# Designing a minibinder for Rv2302

How does a small helical protein hold on to an exposed β-strand and the loops around it? Backbone groups need hydrogen-bond partners, nonpolar surfaces need cover, and charged side chains are costly to pull away from water. That is the problem posed by this site on Rv2302, an uncharacterized protein from Mycobacterium tuberculosis.

Target sequence: MHAKVGDYLVVKGTTTERHDQHAEIIEVRSADGSPPYVVRWLVNGHETTVYPGSDAVVVTATEHAEAEKRAAARAGHAAT

Starting 91-residue binder: SRMERDIRLAVRYYNRVMRLVRGMRNLSDILAASREYLSRRRREVSPRVRRVIMALVLVKKSGESPEDISFGNDEEASRIFLEAYRRVRAQ

Co-folded model of the target and the binder:
């Protein structure tokens, strides 16, 4: 797993009731982009240092924005 | 119990890693050397326990609070980490 500052960490939900958790990577402690990452969680703005396991993926800011647009379109358009 | 065994392994290999990186000052180099050492111990130390050891090294060398460390959804790693942390502080 390799990341740079500005990438996003997505920790996959384990059930249909547990949603994916999203965080912005704000610091990378390694030279090669390997864990750990200092992240800011989107849900609450808190900063933690994460050692991700197989339940997490790194995506670029562009990929994350695109995926969020698609998710918002699916969830919101029917209500308005 | 399996958790107790994992805690004891975390403490044991943390102490070994700390001897390896003694005298190093650059955090990135410390983490790289620790990761490399643990990568050669895959039969002895599970991926979960290796992440716990890396977190223990990070906390010691960076001064970061153990409460600021996350293992994603791996609650067992978190429990092993916190107990191993208490034990290494008591040494």

Every structure here is a computed model, and every binding outcome is a prediction rather than a measurement. Each design mutates the parent sequence, meaning the best binder so far, and is compared with it.

1. In which direction does L31M+S70F push predicted binding? Sharply downward, so the starting sequence stays. In the parent, Leu31 rests on the target's Pro36, while Ser70 pairs its backbone with target Thr49 and Tyr51. The mutant cannot be placed reliably on the target, so its contacts offer no explanation.

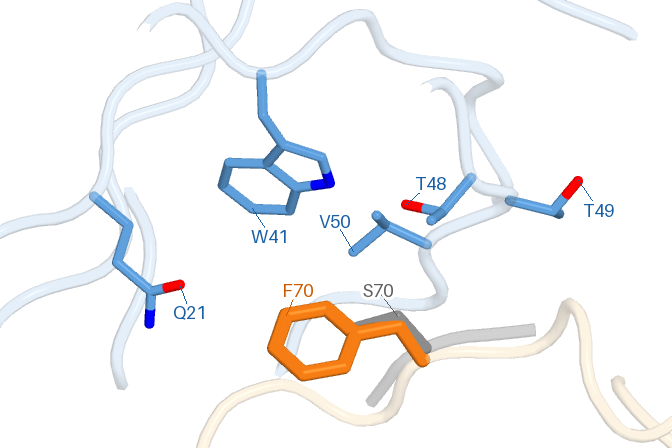
S70F near target Trp41, Thr48 and Val50, with the old side chain gray, the new one orange and target residues blue. Each close-up shows one of several predicted models, with close polar atoms joined by dashes; the discussion ignores those that don't recur across predictions.

2. Would S28P+L58Y strengthen the binder's modeled grip? Yes, and this becomes the parent sequence. Leu58 only grazes target Arg29, Pro36, Thr49 and Tyr51, whereas Tyr58 packs against all four from helix 3 and hydrogen-bonds to Arg29. In helix 2, Pro28 trades serine's hydrogen bond to the target's Ala31 backbone for packing against Ser30 and Ala31. The aromatic ring plausibly fills spare room, though either mutation could contribute.

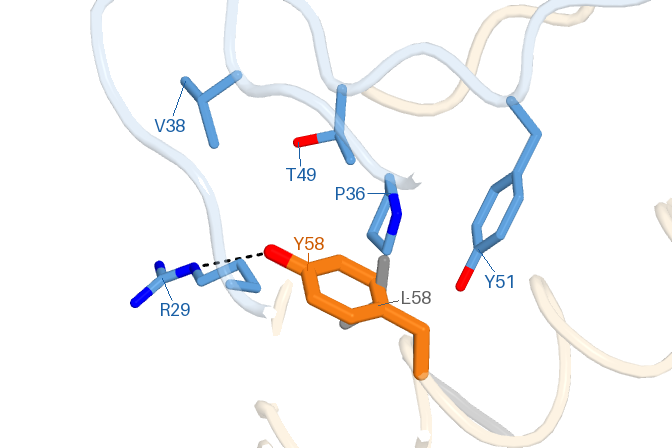
L58Y among target Arg29, Pro36, Thr49 and Tyr51.

3. Does V52I+Y58N reduce predicted affinity? Yes, and the parent stays. Asn58 hydrogen-bonds to target Arg29 and Tyr51 but gives up the ring's broad packing, while binder position 52 has no lasting contact either way. This suggests that polar bonds alone cannot replace the surface tyrosine covers.

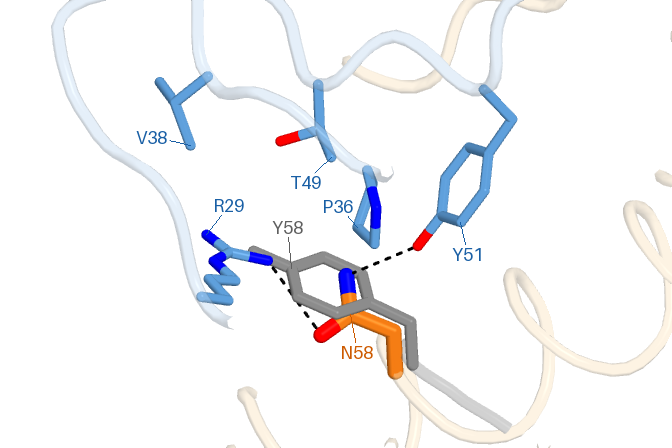
Y58N among target Arg29, Pro36, Thr49 and Tyr51.

4. Which better describes I69L+S70L, a stronger predicted binder than the parent or a weaker one? Neither, so it is set aside. In the binder's loop, Leu69 still touches target Thr49, and Leu70 keeps the backbone pairing while its packing shifts from target Val50 to Thr48. Backbone bonds can survive a side-chain swap, which may explain the tolerance.

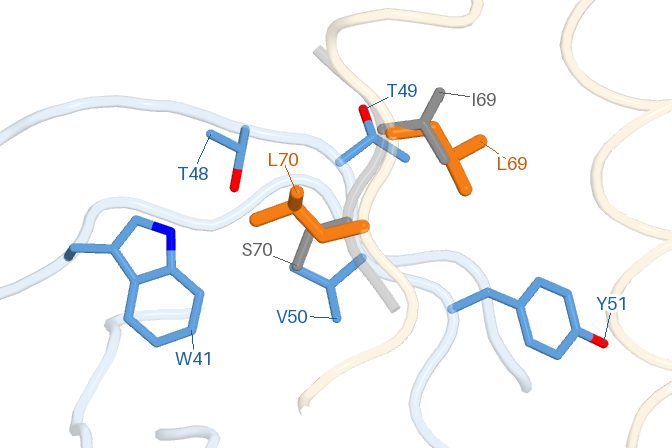
I69L+S70L along target Thr48 to Tyr51.

5. Does N15L+A55G show enhanced computed affinity over the parent? No, it is comparable and is not kept. Binder position 15 makes no stable contact, and Gly55 loses most of alanine's contact with target Tyr51. A new salt bridge from binder Arg35 to target Asp32 may help offset this and other losses.

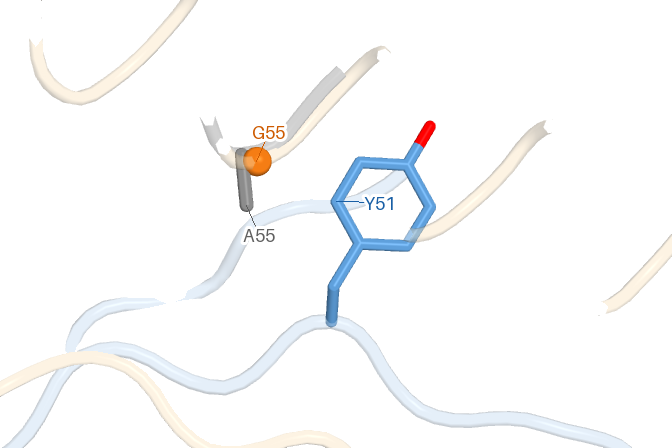
A55G beside target Tyr51.

6. Which way does P28W+Y58K move predicted binding? Far downward, leaving the parent in place. Bulky tryptophan replaces the proline against target Ser30 and Ala31, and lysine puts a positive charge where Tyr58 meets target Arg29. Either could be disruptive, but no dependable complex emerges to show how.

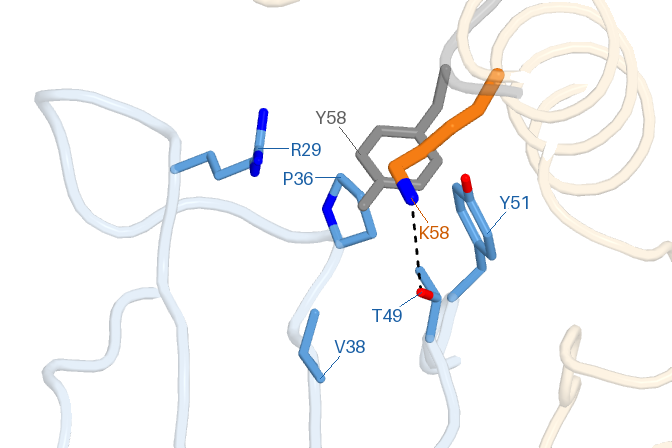
Y58K near target Arg29, Pro36 and Tyr51.

7. Would R51S+I69Y tighten the expected grip? No, it weakens it greatly and is dropped. The parent's Arg51 lies against target Gly53, and its Ile69 against Thr49. The mutant's position on the target is too uncertain to trace the loss to either change.

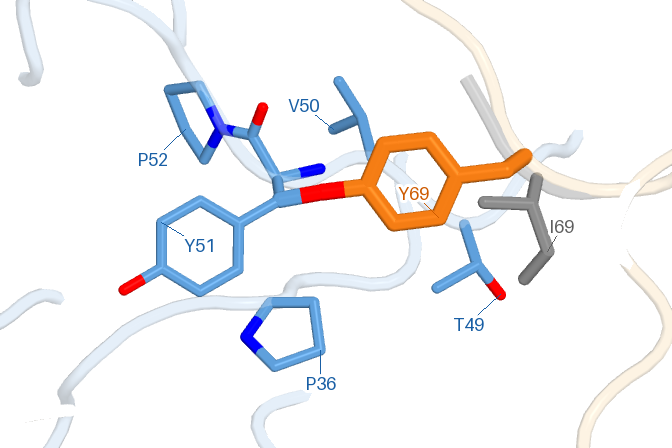
I69Y near target Pro36, Thr49 and Tyr51.

8. Does S62T+E75R lower predicted affinity? No, it raises it slightly, and both mutations carry forward. Neither original residue has a steady contact. Thr62 now brushes target Arg29, while Arg75 sits near target Arg18, normally an unfavorable pairing of charges. The benefit may be indirect, since binder Leu31 gains packing against target Ser30 and Pro36.

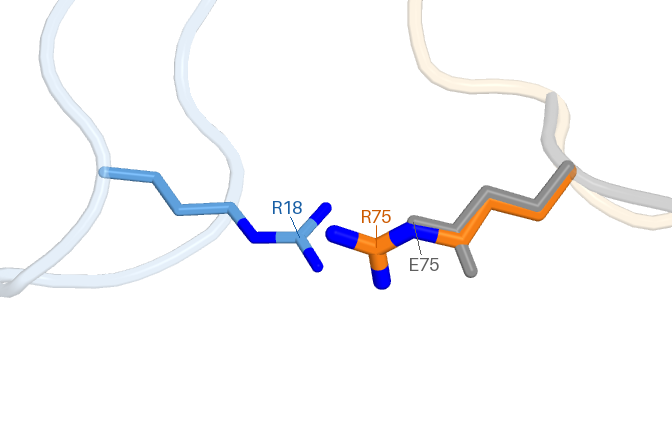
E75R beside target Arg18.

9. Is P28E+L31Y+A55V predicted to be a stronger binder or a weaker one? A much weaker one, so the parent stands. Pro28, Leu31 and Ala55 all sit against the target, at Ala31, the Arg29 and Pro36 patch, and Tyr51 respectively. Enlarging all three might crowd the interface, but there is no trustworthy bound model to confirm that.

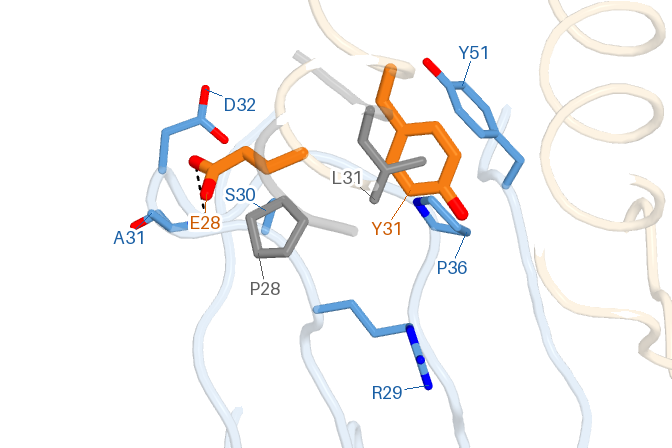
P28E+L31Y near target Arg29, Ser30, Ala31 and Pro36.

10. Does D74N+R75Y enhance modeled affinity? No, it diminishes it and is discarded. Binder position 74 only skims target Asp55 as either residue. Tyr75 removes the like-charge pairing with target Arg18 but finds no stable partner. The loss of binder Tyr58's hydrogen bond to target Arg29 may contribute, though the local contacts explain little.

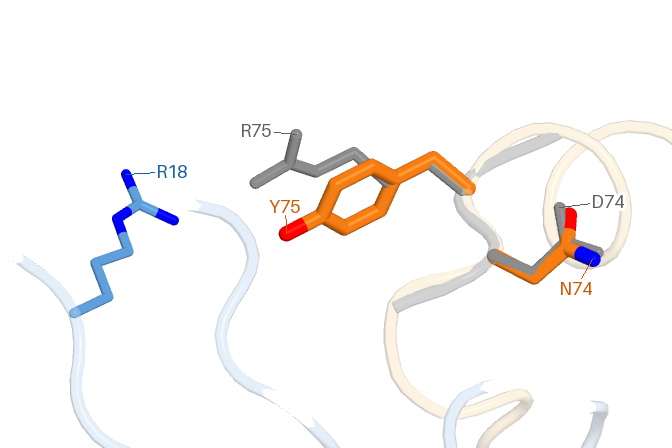
D74N+R75Y with target Arg18.

11. In which direction does M54I+I69F push computed binding? Slightly upward, giving a new parent sequence. Phe69 reaches beyond target Thr49 to cover Pro36 and Tyr51 as well. Ile54 stays against that tyrosine but loses the backbone hydrogen bond to it. The ring's wider coverage may just outweigh this and some lost packing nearby.

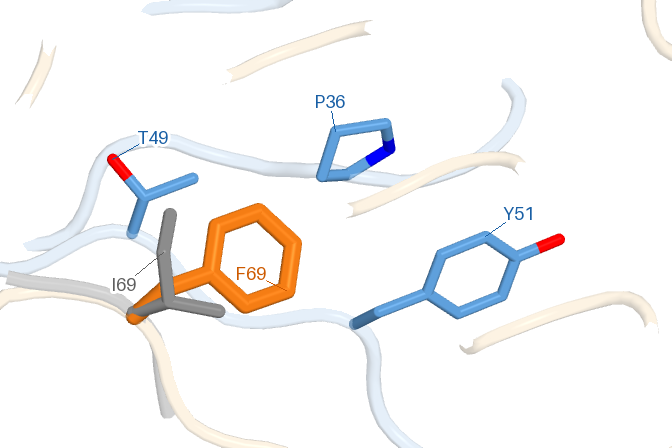
I69F among target Pro36, Thr49 and Tyr51.

12. Would S39E+I54Q+F69I strengthen the predicted hold on the target? Yes, and all three mutations enter the parent sequence. Gln54 packs against target Tyr51 and restores the backbone hydrogen bond, while Ile69 returns to touching only Thr49. Binder Leu31, Arg35 and Arg51 gain packing too. Glu39, like the serine it replaces, has no lasting contact. The recovered interactions may matter more than the lost ring, but no single mutation can claim the gain.

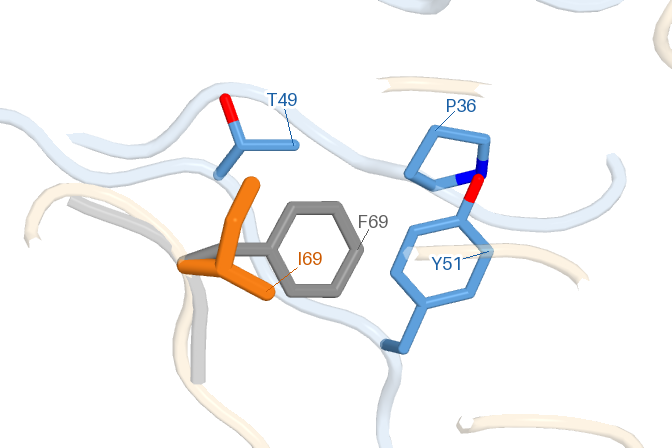
F69I among target Pro36, Thr49 and Tyr51.

13. Does A55G+I69V reduce expected affinity? Yes, slightly, so the parent remains. Each mutation removes one carbon, and the packing of Ala55 on target Tyr51 and of Ile69 on target Thr49 fades to glancing contact. A55G was tolerated in design 5, hinting that valine or the combined trimming is responsible.

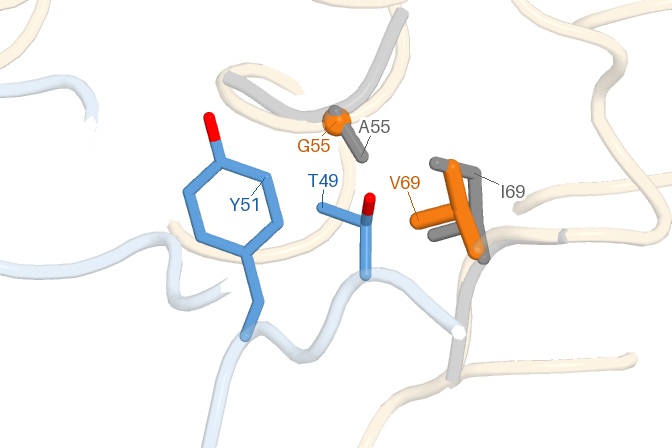
A55G+I69V beside target Thr49 and Tyr51.

14. Is R35S+N73H a stronger or a weaker binder in the model? Neither; it is about equivalent and is not adopted. Ser35 gives up the salt bridge to target Asp32. His73 exchanges asparagine's contacts with target Lys12, Thr14 and Asp55 for packing against Val11, Arg18 and Gln21, which may compensate.

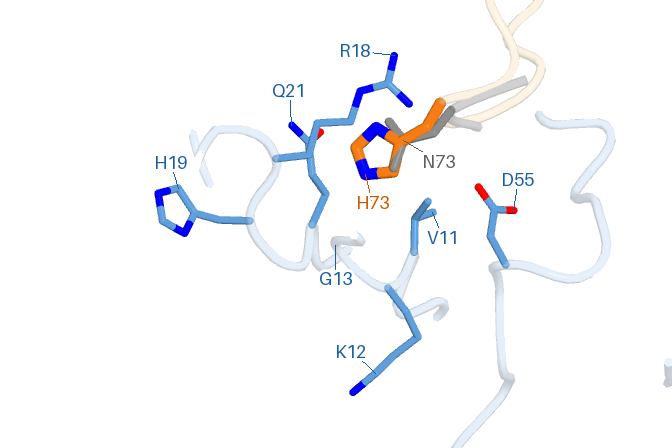
N73H near target Val11, Lys12, Arg18 and Gln21.

15. Does L27F+I69L show higher predicted affinity than the parent? No, far lower, and it is dropped. Phe27 keeps leucine's contact with target Arg29, while position 69 shifts from target Thr49 to Tyr51. Packing on target Ser34, Val50 and Thr14 also disappears. Since I69L was tolerated in design 4, Phe27 or the changed context may be unsettling the interface.

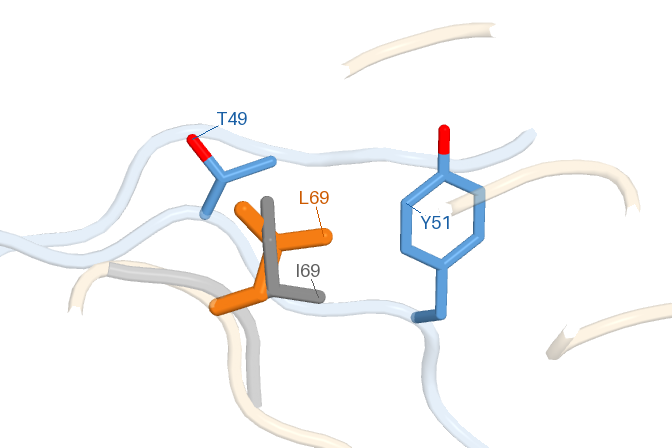
I69L beside target Thr49 and Tyr51.

16. Where does Q54S+Y58F+E64D push predicted binding? Nowhere much, so the parent stays. Ser54 preserves the backbone hydrogen bond and packing with target Tyr51. Phe58 still covers target Pro36 and Thr49, touching Arg29 in place of Tyr51. The shorter Asp64 loses glutamate's hydrogen bond to target Thr49. Neither that bond nor the Tyr58 hydroxyl appears essential here.

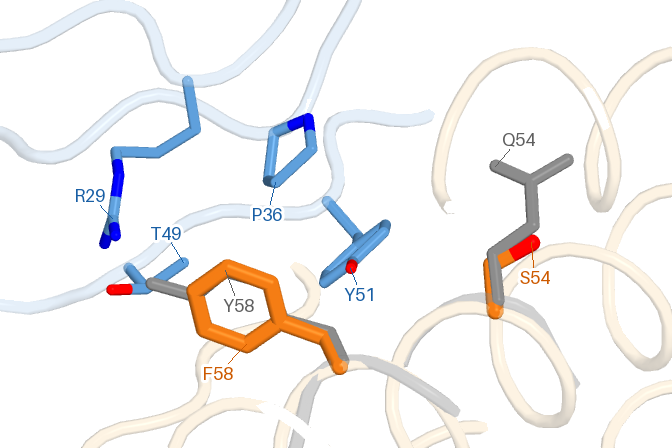
Q54S+Y58F among target Arg29, Pro36, Thr49 and Tyr51.

17. Would P28Q+S70I strengthen the modeled grip? No, it stays roughly where it was, and the parent is retained. Gln28 keeps proline's contact with target Ala31 and adds Ser30. Ile70 moves its packing from target Val50 to Thr48 with the backbone pairing intact, echoing leucine in design 4.

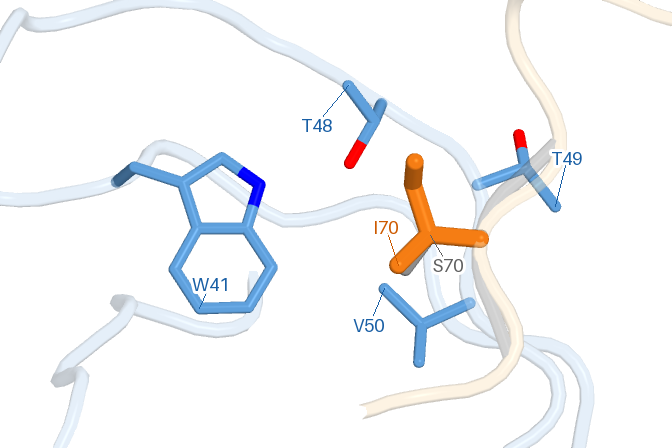
S70I near target Trp41, Thr48, Thr49 and Val50.

18. Does R35H+N73Y reduce computed affinity? Yes, and it is not kept. Tyr73 loses asparagine's hydrogen bond to target Lys12 but forms others with His19 and Gln21, and packs more widely. His35 loses the salt bridge to target Asp32, and binder Asp68 loses its backbone pairing with target Thr49. Design 14 tolerated losing that salt bridge, so the disturbed pairing may matter more.

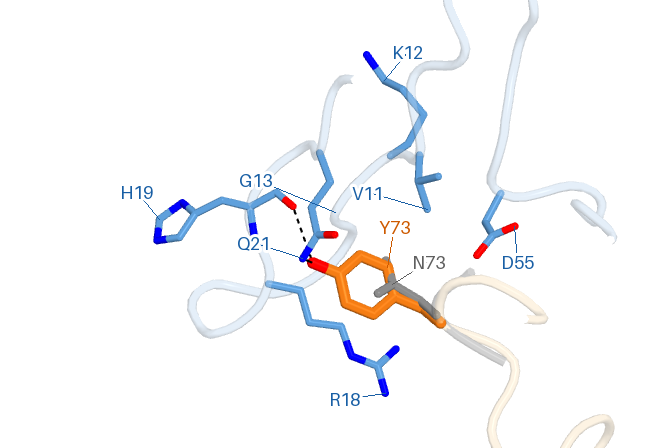
N73Y near target Val11, Lys12, Arg18, His19 and Gln21.

The best overall is design 12, predicted to bind far better than the start. It carries S28P+S39E+M54Q+L58Y+S62T+E75R.

Final sequence: SRMERDIRLAVRYYNRVMRLVRGMRNLPDILAASREYLERRRREVSPRVRRVIQALVYVKKTGESPEDISFGNDREASRIFLEAYRRVRAQ

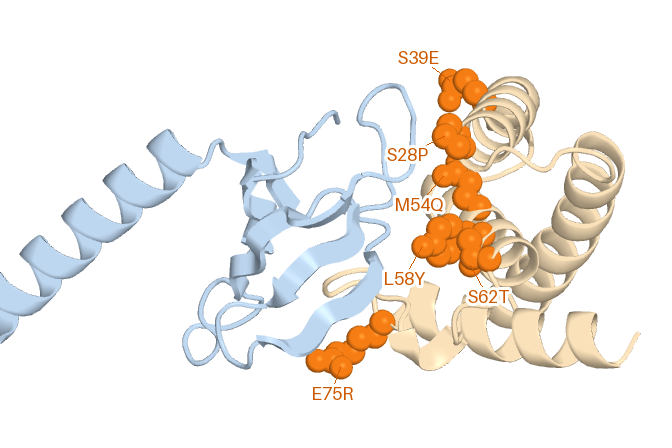
The final complex, with the target pale blue, the binder pale orange and side chains that differ from the start as orange spheres.

What does this target want? The predictions favor a binder loop that pairs with the target strand at Thr49 and Tyr51 through the backbones of Asp68 and Ser70. Position 70 also accepts leucine or isoleucine. Isoleucine suits position 69, with phenylalanine a workable alternative, and Asn73 extends the interface to target Lys12, Thr14 and Asp55.

On the binder's helices, the predictions favor an aromatic ring at 58, tyrosine or phenylalanine, over target Pro36 and Thr49. Binder Arg51, Gln54 and Ala55 join the loop's Phe71 around target Tyr51. Binder Leu27, Pro28 and Leu31 provide modestly sized nonpolar cover for the target loop from Arg29 to Ala31, while Arg35 supplies an apparently replaceable salt bridge.

The models argue against asparagine or lysine at binder position 58, trimming 55 and 69 together, and adding side-chain contacts at the expense of backbone pairing. Aromatics at 27, 28, 31 or 70, and tyrosine at 69, appear only in designs with much weaker predicted binding, although each comes with other mutations that may share the blame.